The surface covered by this binder was a helical patch on an ArsR family transcriptional regulator from Actinomycetes, where charged and polar side chains surrounded a few nonpolar ones. The binder was a nanobody of 117 residues, numbered here sequentially along its chain, not by an antibody scheme.

Target sequence: MDESHLLAVVNARHLVDDLQTIRRGWESKITARRNSAVHRVADLLIKHPVINAQLVSDQLHIAIGNVYRYLDPLVEARIIVELTDQGRNRAWRSPEVLSALDAFTERAGRRALFA

Starting nanobody: EVQLVESGGGLVQPGGSLRLSCAASGGTISDFSVGWFRQAPGKEREFVAAIIPRISDTAYADSVKGRFTISADNSKNTAYLQMNSLKPEDTAVYYCAKGASDDSDDWGQGTLVTVSS

Co-folded model of the target and the binder:
């Protein structure tokens, strides 16, 4: 394994560590009961930092009419922010997860630029 | 391999303050999360706080929220844990680690904090 493969592995580990830090921070912000689907949506956000009701319904096997119930606590905790109001095309994003991905991309790009 | 060295532990009275340091070498602290954990005698190691220095994002255990503040100084390649309003139940060996998981590959040797009259 050459130096570029080692750097890619290290950068991926850093992203994983950052996502774990984010997820731990959410534990103290989410007030829902431990077994609530709210926590499953939080877990989904780590993998899918931009979501809509259909994605949540499909991935978590939650009836689409119930999805908004589980998004509300996350919006109140500022874990997700609704994107620009587009009526039936509602979507939400995790600013923290997106920032971690941006930092990962910036670091990888900077190394390539100065290598 | 990142090397982490904790310092700043000691004996302090209840209500007092201490500042722990976690100095990193072999890696740049702005490139990874730093976590603090603690282990009291006879108990399992528990998460205390973590920071993502590049984006200034933090996480705290409920038991320390509002009393402890984690920070990072990239120019010194060091993370800090400011511990205020200390209680006897905060007595533990404090470890810093790469990442916010207790299965990290990179740990410091620990620094003892004793909160006692």
């Amino acid at each position: 394994m050459d130096e570029s493969h080692l750097l890619a592995v290290v950068n991926a580990r850093h992203l994983v560590d950052d996502l774990q830090t984010i997820r731990r921070g959410w534990e103290s912000k989410i007030t829902a009961r431990r077994n609530s689907a709210v926590h499953r949506v939080a877990d989904l956000l780590i993998k899918h930092p931009v979501i809509n009701a259909q994605l949540v319904s499909d991935q978590l096997h939650i009836a689409i009419g119930n999805v908004y119930r589980y998004l509300d606590p996350l919006v109140e905790a500022r874990i997700i922010v609704e994107l620009t109001d587009q009526g039936r095309n509602r979507a939400w994003r995790s600013p923290e997860v997106l920032s971690a991905l941006d930092a990962f991309t910036e670091r990888a790009g900077r190394r390539a630029l100065f290598a | 391999e990142v090397q982490l060295v904790e310092s700043g532990g000691g004996l302090v009275q209840p209500g007092g303050s201490l500042r722990l340091s976690c100095a990193a070498s072999g890696g740049t602290i702005s490139d990874f999360s730093v976590g603090w954990f603690r282990q009291a005698p006879g108990k399992e190691r528990e998460f205390v706080a973590a920071i993502i220095p590049r984006i200034s994002d933090t996480a705290y255990a409920d038991s320390v929220k509002g009393r402890f503040t984690i920070s990072a100084d990239n120019s010194k390649n060091t993370a800090y844990l400011q511990m205020n309003s200390l209680k006897p139940e905060d007595t533990a060996v404090y470890y810093c680690a790469k990442g916010a998981s207790d299965d990290s590959d990179d740990w410091g040797q620990g620094t003892l904090v004793t909160v006692s009259s």

All structures and effects on binding were computed, and none was tested experimentally.

With G99S, the first trial, the predicted association seemed to deteriorate. In the binder's CDR3, Gly99 had only grazed target Asp17, and serine added faint contact with target Gln20 and Thr21. Meanwhile CDR1 lost contacts with target His14, Asp17 and Arg107, which may have outweighed a new salt bridge from binder Arg54 to target Asp18.

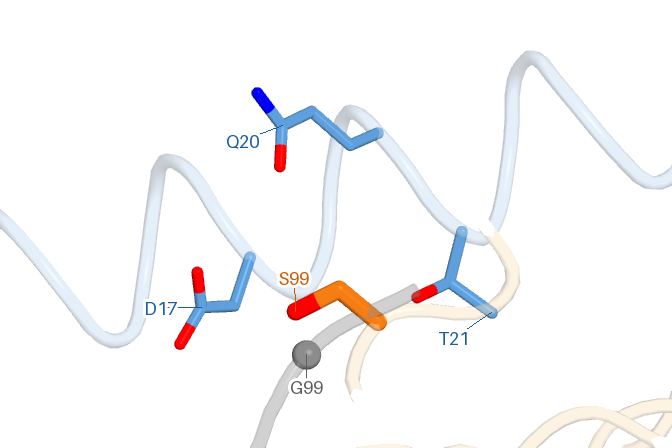
G99S beside target Asp17, Gln20 and Thr21, with the old side chain gray, the new one orange and target residues blue. Here and below, any dashes link polar atoms that lie close in one sampled model; the discussion ignores those that don't recur across predictions.

Consider D31W, A50Y and I52Q. Relative to the running best, still the starting design, predicted affinity was greatly lowered. Binder Asp31 in CDR1 had contacted target His14 and Arg107, while in CDR2 Ala50 had rested on target Thr21, and Ile52 on target Asp18, Thr21 and Ile22. The variant could not be placed reliably, so crowding by the aromatic rings and loss of nonpolar packing were only possible explanations.

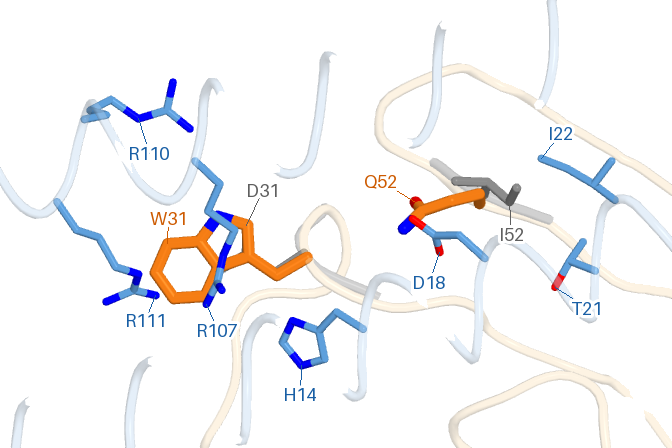
I52Q and D31W overlaid on the earlier pose, near target His14, Asp18, Thr21, Ile22 and Arg107.

The I52L and A59N variant was predicted to bind far worse. Leucine kept binder position 52 nonpolar but moved its branch point, and asparagine replaced a CDR2 alanine that had lain against target Arg24. No dependable pose emerged, and either change could have spoiled a close fit.

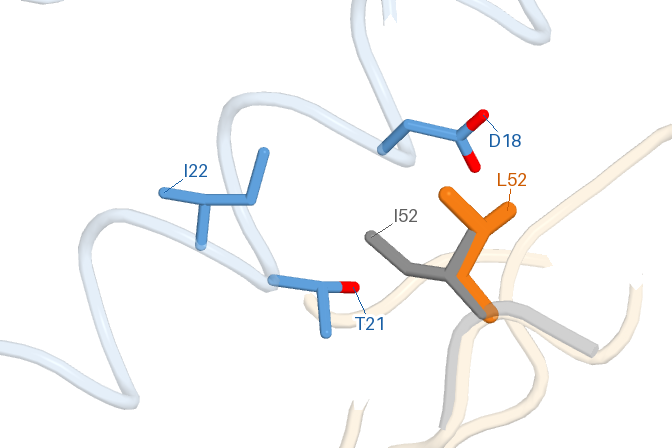
I52L overlaid on the earlier pose, near target Asp18, Thr21 and Ile22.

With D57W and T58S in CDR2, the modelled association seemed to weaken. Binder Asp57 had sat near the like charge of target Glu96, whereas tryptophan hydrogen-bonded to that glutamate and leaned on target Thr21 and Ile22. Binder position 58 lost a glancing contact with target Gly25. CDR1 also lost packing against target His14 and Arg107, so the local gains may have come at a cost elsewhere.

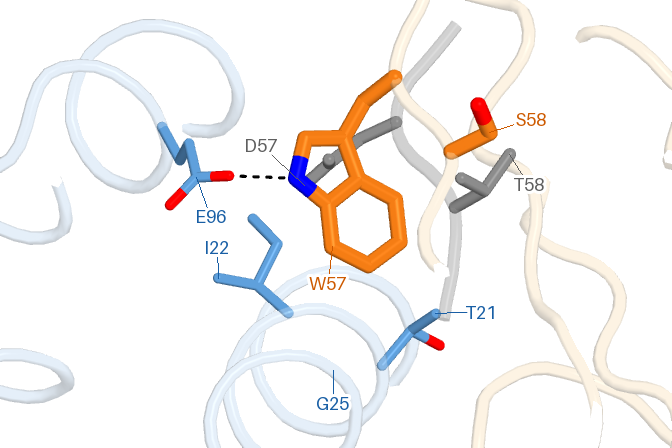
D57W and T58S with target Thr21, Ile22, Gly25 and Glu96.

Consider I52R and D102S. Against the running best, computed affinity fell sharply. Binder Asp102 in CDR3 had merely brushed target Arg24, so burying a long, charged arginine where Ile52 had packed seemed the likelier problem. The variant had no trustworthy pose in which to check this.

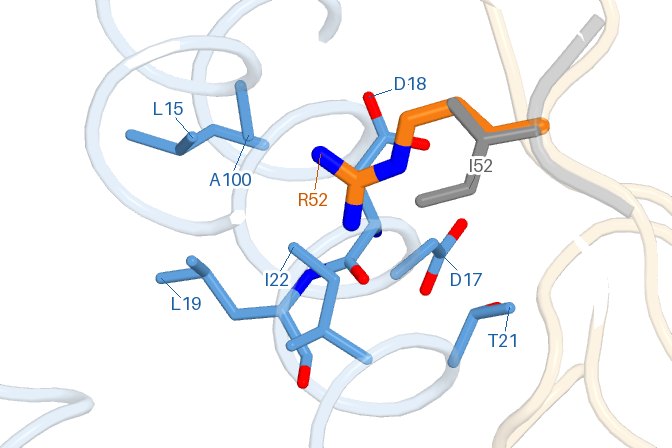
I52R overlaid on the earlier pose, near target Asp17, Asp18, Thr21 and Ile22.

The S33A and A50G variant was expected to bind much worse, and its placement was uncertain. Ser33 in CDR1 had hydrogen-bonded to target Asp18, Thr21 and the backbone of Asp17. Alanine lacks the hydroxyl for such bonds, and glycine lacks the methyl that binder Ala50 had offered target Thr21. Either deletion might have mattered.

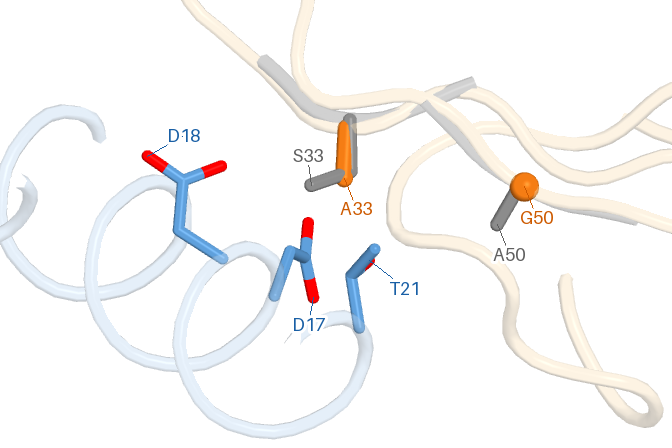
S33A and A50G overlaid on the earlier pose, near target Asp17, Asp18 and Thr21.

With G99R and S101E in CDR3, the predicted association seemed to deteriorate severely. Binder Gly99 had skimmed target Asp17, and binder Ser101 had skimmed target Gln20 and Arg24. The new charges looked complementary to that aspartate and arginine, yet no convincing pose resulted. Perhaps position 99 had little room for any side chain.

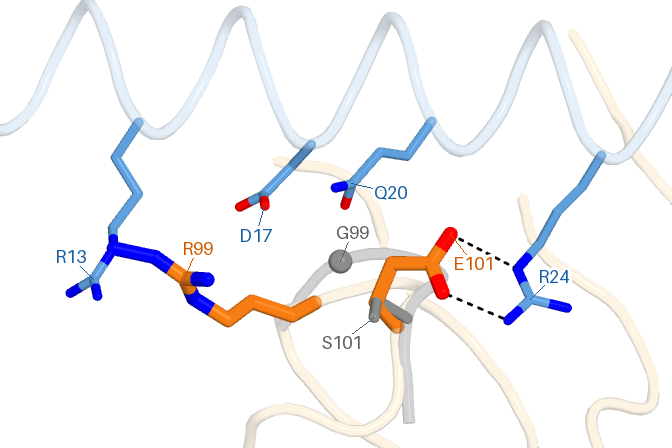
G99R and S101E with target Arg13, Asp17, Gln20 and Arg24.

Consider I55V and S101R. Relative to the running best, predicted affinity was raised, and both substitutions were carried forward. The long arginine in CDR3 packed against target Gln20, which serine had hardly reached, while the shorter valine in CDR2 nearly lost touch with target Ser99. Binder Arg54 traded its salt bridge with target Glu106 for one with Asp18, hydrogen-bonded to target Ser99 and escaped the like charge of target Arg110. Neither substitution could be credited alone.

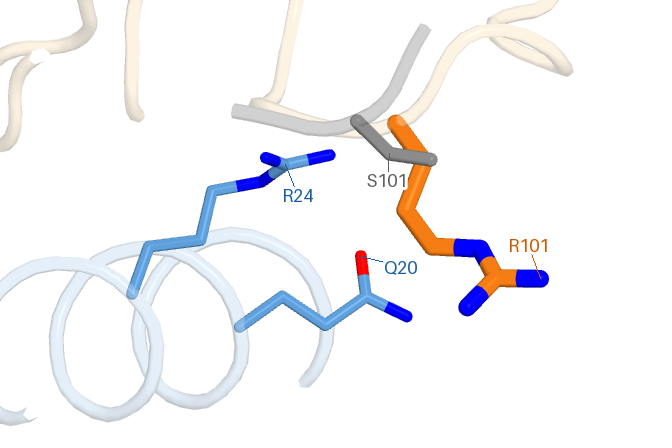
S101R with target Gln20 and Arg24.

The D57F, A100P and R101S variant was modelled as binding worse than the new running best. Phenylalanine lay against target Ile22, Gly25 and Glu96. In CDR3, Ala100 had touched target Thr21 and made a backbone hydrogen bond to target Arg24, whereas proline rested on target Asp17 and Gln20. Serine at binder position 101 made no lasting contact, and binder Arg54 lost its bonds to target Asp18 and Ser99. These losses may have outweighed the added packing.

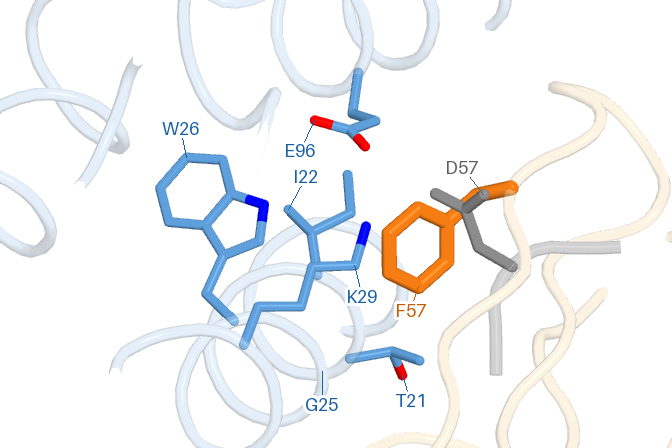
D57F with target Thr21, Ile22, Gly25 and Glu96.

With V55I, D57S and A100P, the computed association seemed to improve, and this became the running best. The restored isoleucine packed against target Ser99, proline again met target Asp17 and Gln20, and binder Arg54 returned to target Glu106. Serine replaced the like-charge pairing at target Glu96 with a hydrogen bond, a plausible source of gain. Since proline was also in the previous trial, the difference between those variants lay at binder positions 55, 57 or 101.

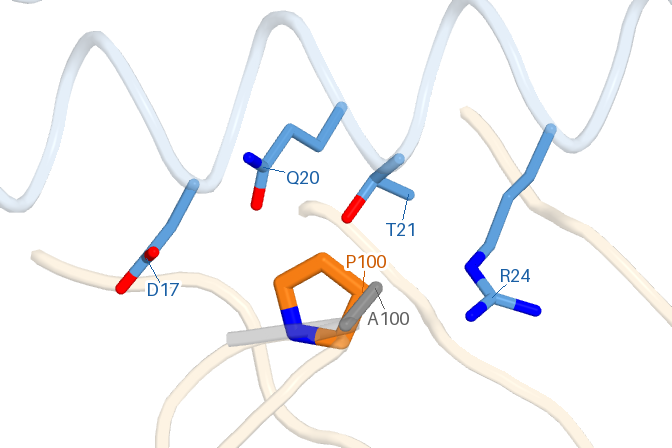
A100P with target Asp17, Gln20, Thr21 and Arg24.

Consider P100Y. Compared with the running best, expected affinity was greatly lowered. Tyrosine kept proline's contacts with target Asp17 and Gln20 and added packing and a hydrogen bond to target Arg24, so the contacts did not explain the result. Proline's compact, rigid ring may have suited CDR3 better.

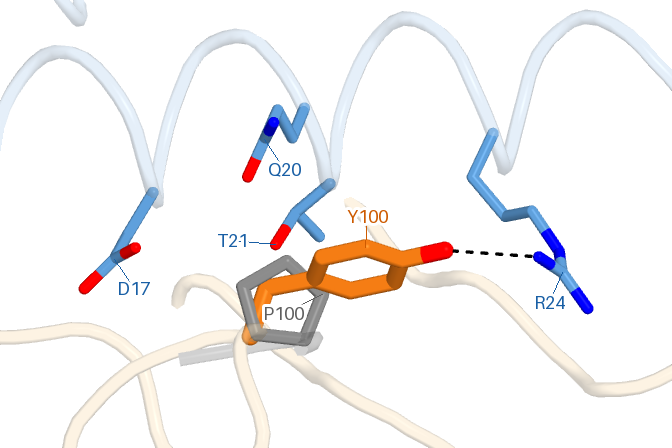
P100Y with target Asp17, Gln20, Thr21 and Arg24.

The R101P variant was predicted to bind far worse, with no reliable pose. It removed the binder arginine that had lain along target Gln20 and put two prolines in succession. Lost reach, a distorted CDR3 backbone or both could have been responsible.

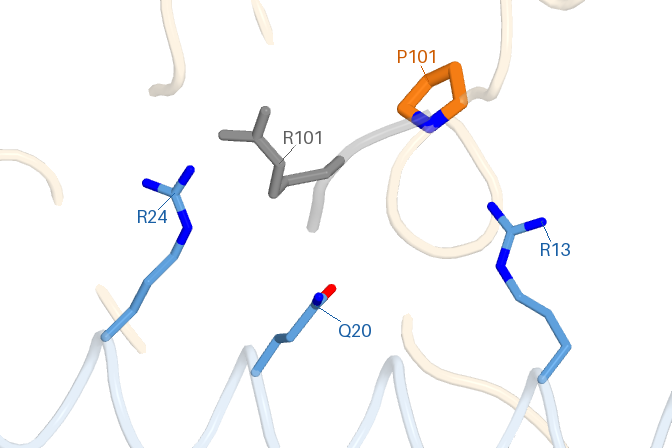
R101P overlaid on the earlier pose, near target Arg13, Gln20 and Arg24.

With D31E, S33D and G99L, the modelled association seemed to worsen drastically, leaving the binder's placement unresolved. Glutamate lengthened the binder residue beside target His14 and Arg107, and leucine added bulk near target Asp17. Aspartate put a negative charge where binder Ser33 had bonded to target Asp18 and Thr21, making repulsion a reasonable but unproven explanation.

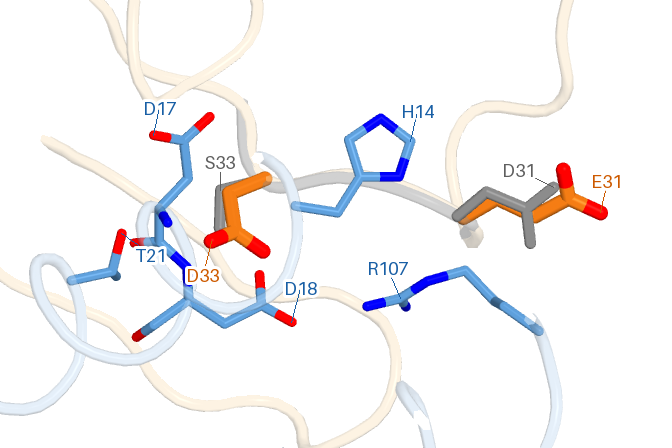
S33D and D31E overlaid on the earlier pose, near target His14, Asp17, Asp18, Thr21 and Arg107.

Consider S56G. Relative to the running best, predicted affinity was raised, and the substitution was kept. Neither residue at this CDR2 position contacted the target steadily, and the only added contact brought binder Arg54 near the like charge of target Arg110. That did not explain the gain, although glycine may have let the loop turn with less strain.

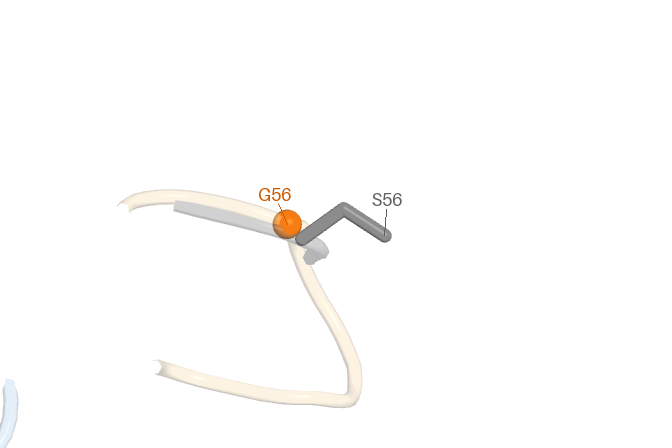
S56G, with no target residue close enough to be drawn.

The S33Y, I51T and P100L variant was computed to bind much worse and could not be positioned with confidence. Tyrosine put a large ring where binder Ser33 had fitted against target Asp17, Asp18 and Thr21, and leucine replaced the proline on target Asp17 and Gln20. Ile51 in CDR2 had only grazed target Thr21. Excess bulk seemed plausible, but the three effects could not be separated.

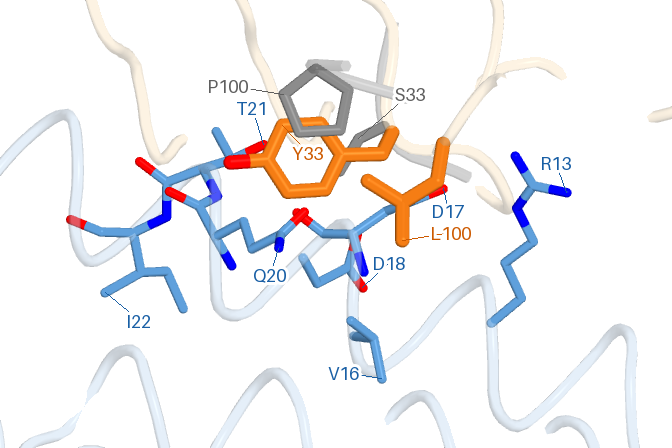
S33Y and P100L overlaid on the earlier pose, near target Asp17, Asp18, Gln20 and Thr21.

With I51H and I55T, the predicted association seemed to deteriorate. Binder position 51 still brushed target Thr21, and position 55 still packed against target Ser99, so the contacts offered no clear reason. Replacing two isoleucines with more polar residues may have weakened packing in and around CDR2.

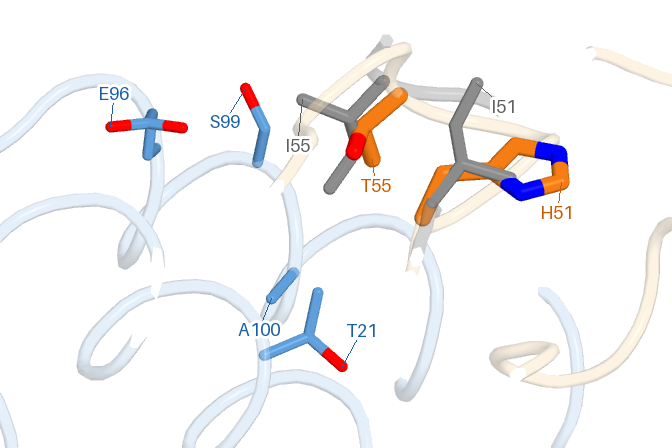
I55T and I51H with target Thr21, Glu96, Ser99 and Ala100.

The best design overall came from the S56G trial and was predicted to bind far better than the start. It carried S56G, D57S, A100P and S101R, with I55V having been reversed.

Final nanobody: EVQLVESGGGLVQPGGSLRLSCAASGGTISDFSVGWFRQAPGKEREFVAAIIPRIGSTAYADSVKGRFTISADNSKNTAYLQMNSLKPEDTAVYYCAKGPRDDSDDWGQGTLVTVSS

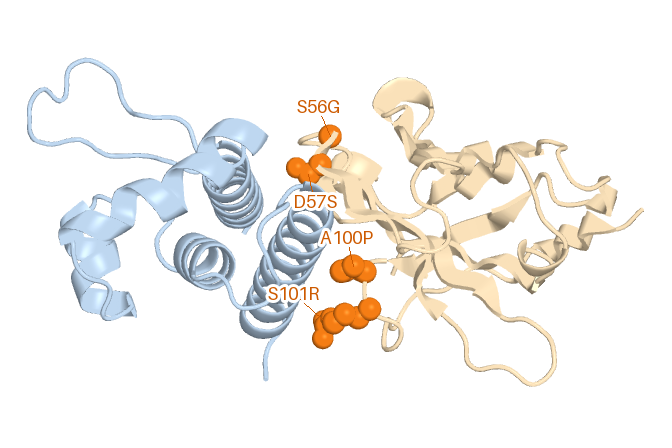
The final complex, with the target pale blue, the binder pale orange and side chains that differ from the start as orange spheres.

The predictions favored a binder that kept a small hydrogen-bonding Ser33 and a branched, nonpolar Ile52 against the target stretch from Asp17 to Ile22. Every variant that altered either fared far worse, although always with other substitutions present. Around this center, in the confidently modelled final interface, binder Asp31 and Phe32 met target His14, binder Arg54 formed a salt bridge with target Glu106, and binder Ile55 covered target Ser99. Binder Phe47 and Ala59 lay against target Arg24.

In CDR2, the predictions also favored glycine at 56 and, as part of a combination, a small neutral hydrogen-bond donor at 57 facing target Glu96. In CDR3, they favored glycine at 99, proline at 100 and a long, positive arginine at 101, which in the final model bonded to target Asp17 and Gln20 despite the nearby target Arg13. They argued against tyrosine at binder position 100 and proline at 101 and, less directly, against aromatic rings at 57, side chains at 99, and bulk or negative charge at 33.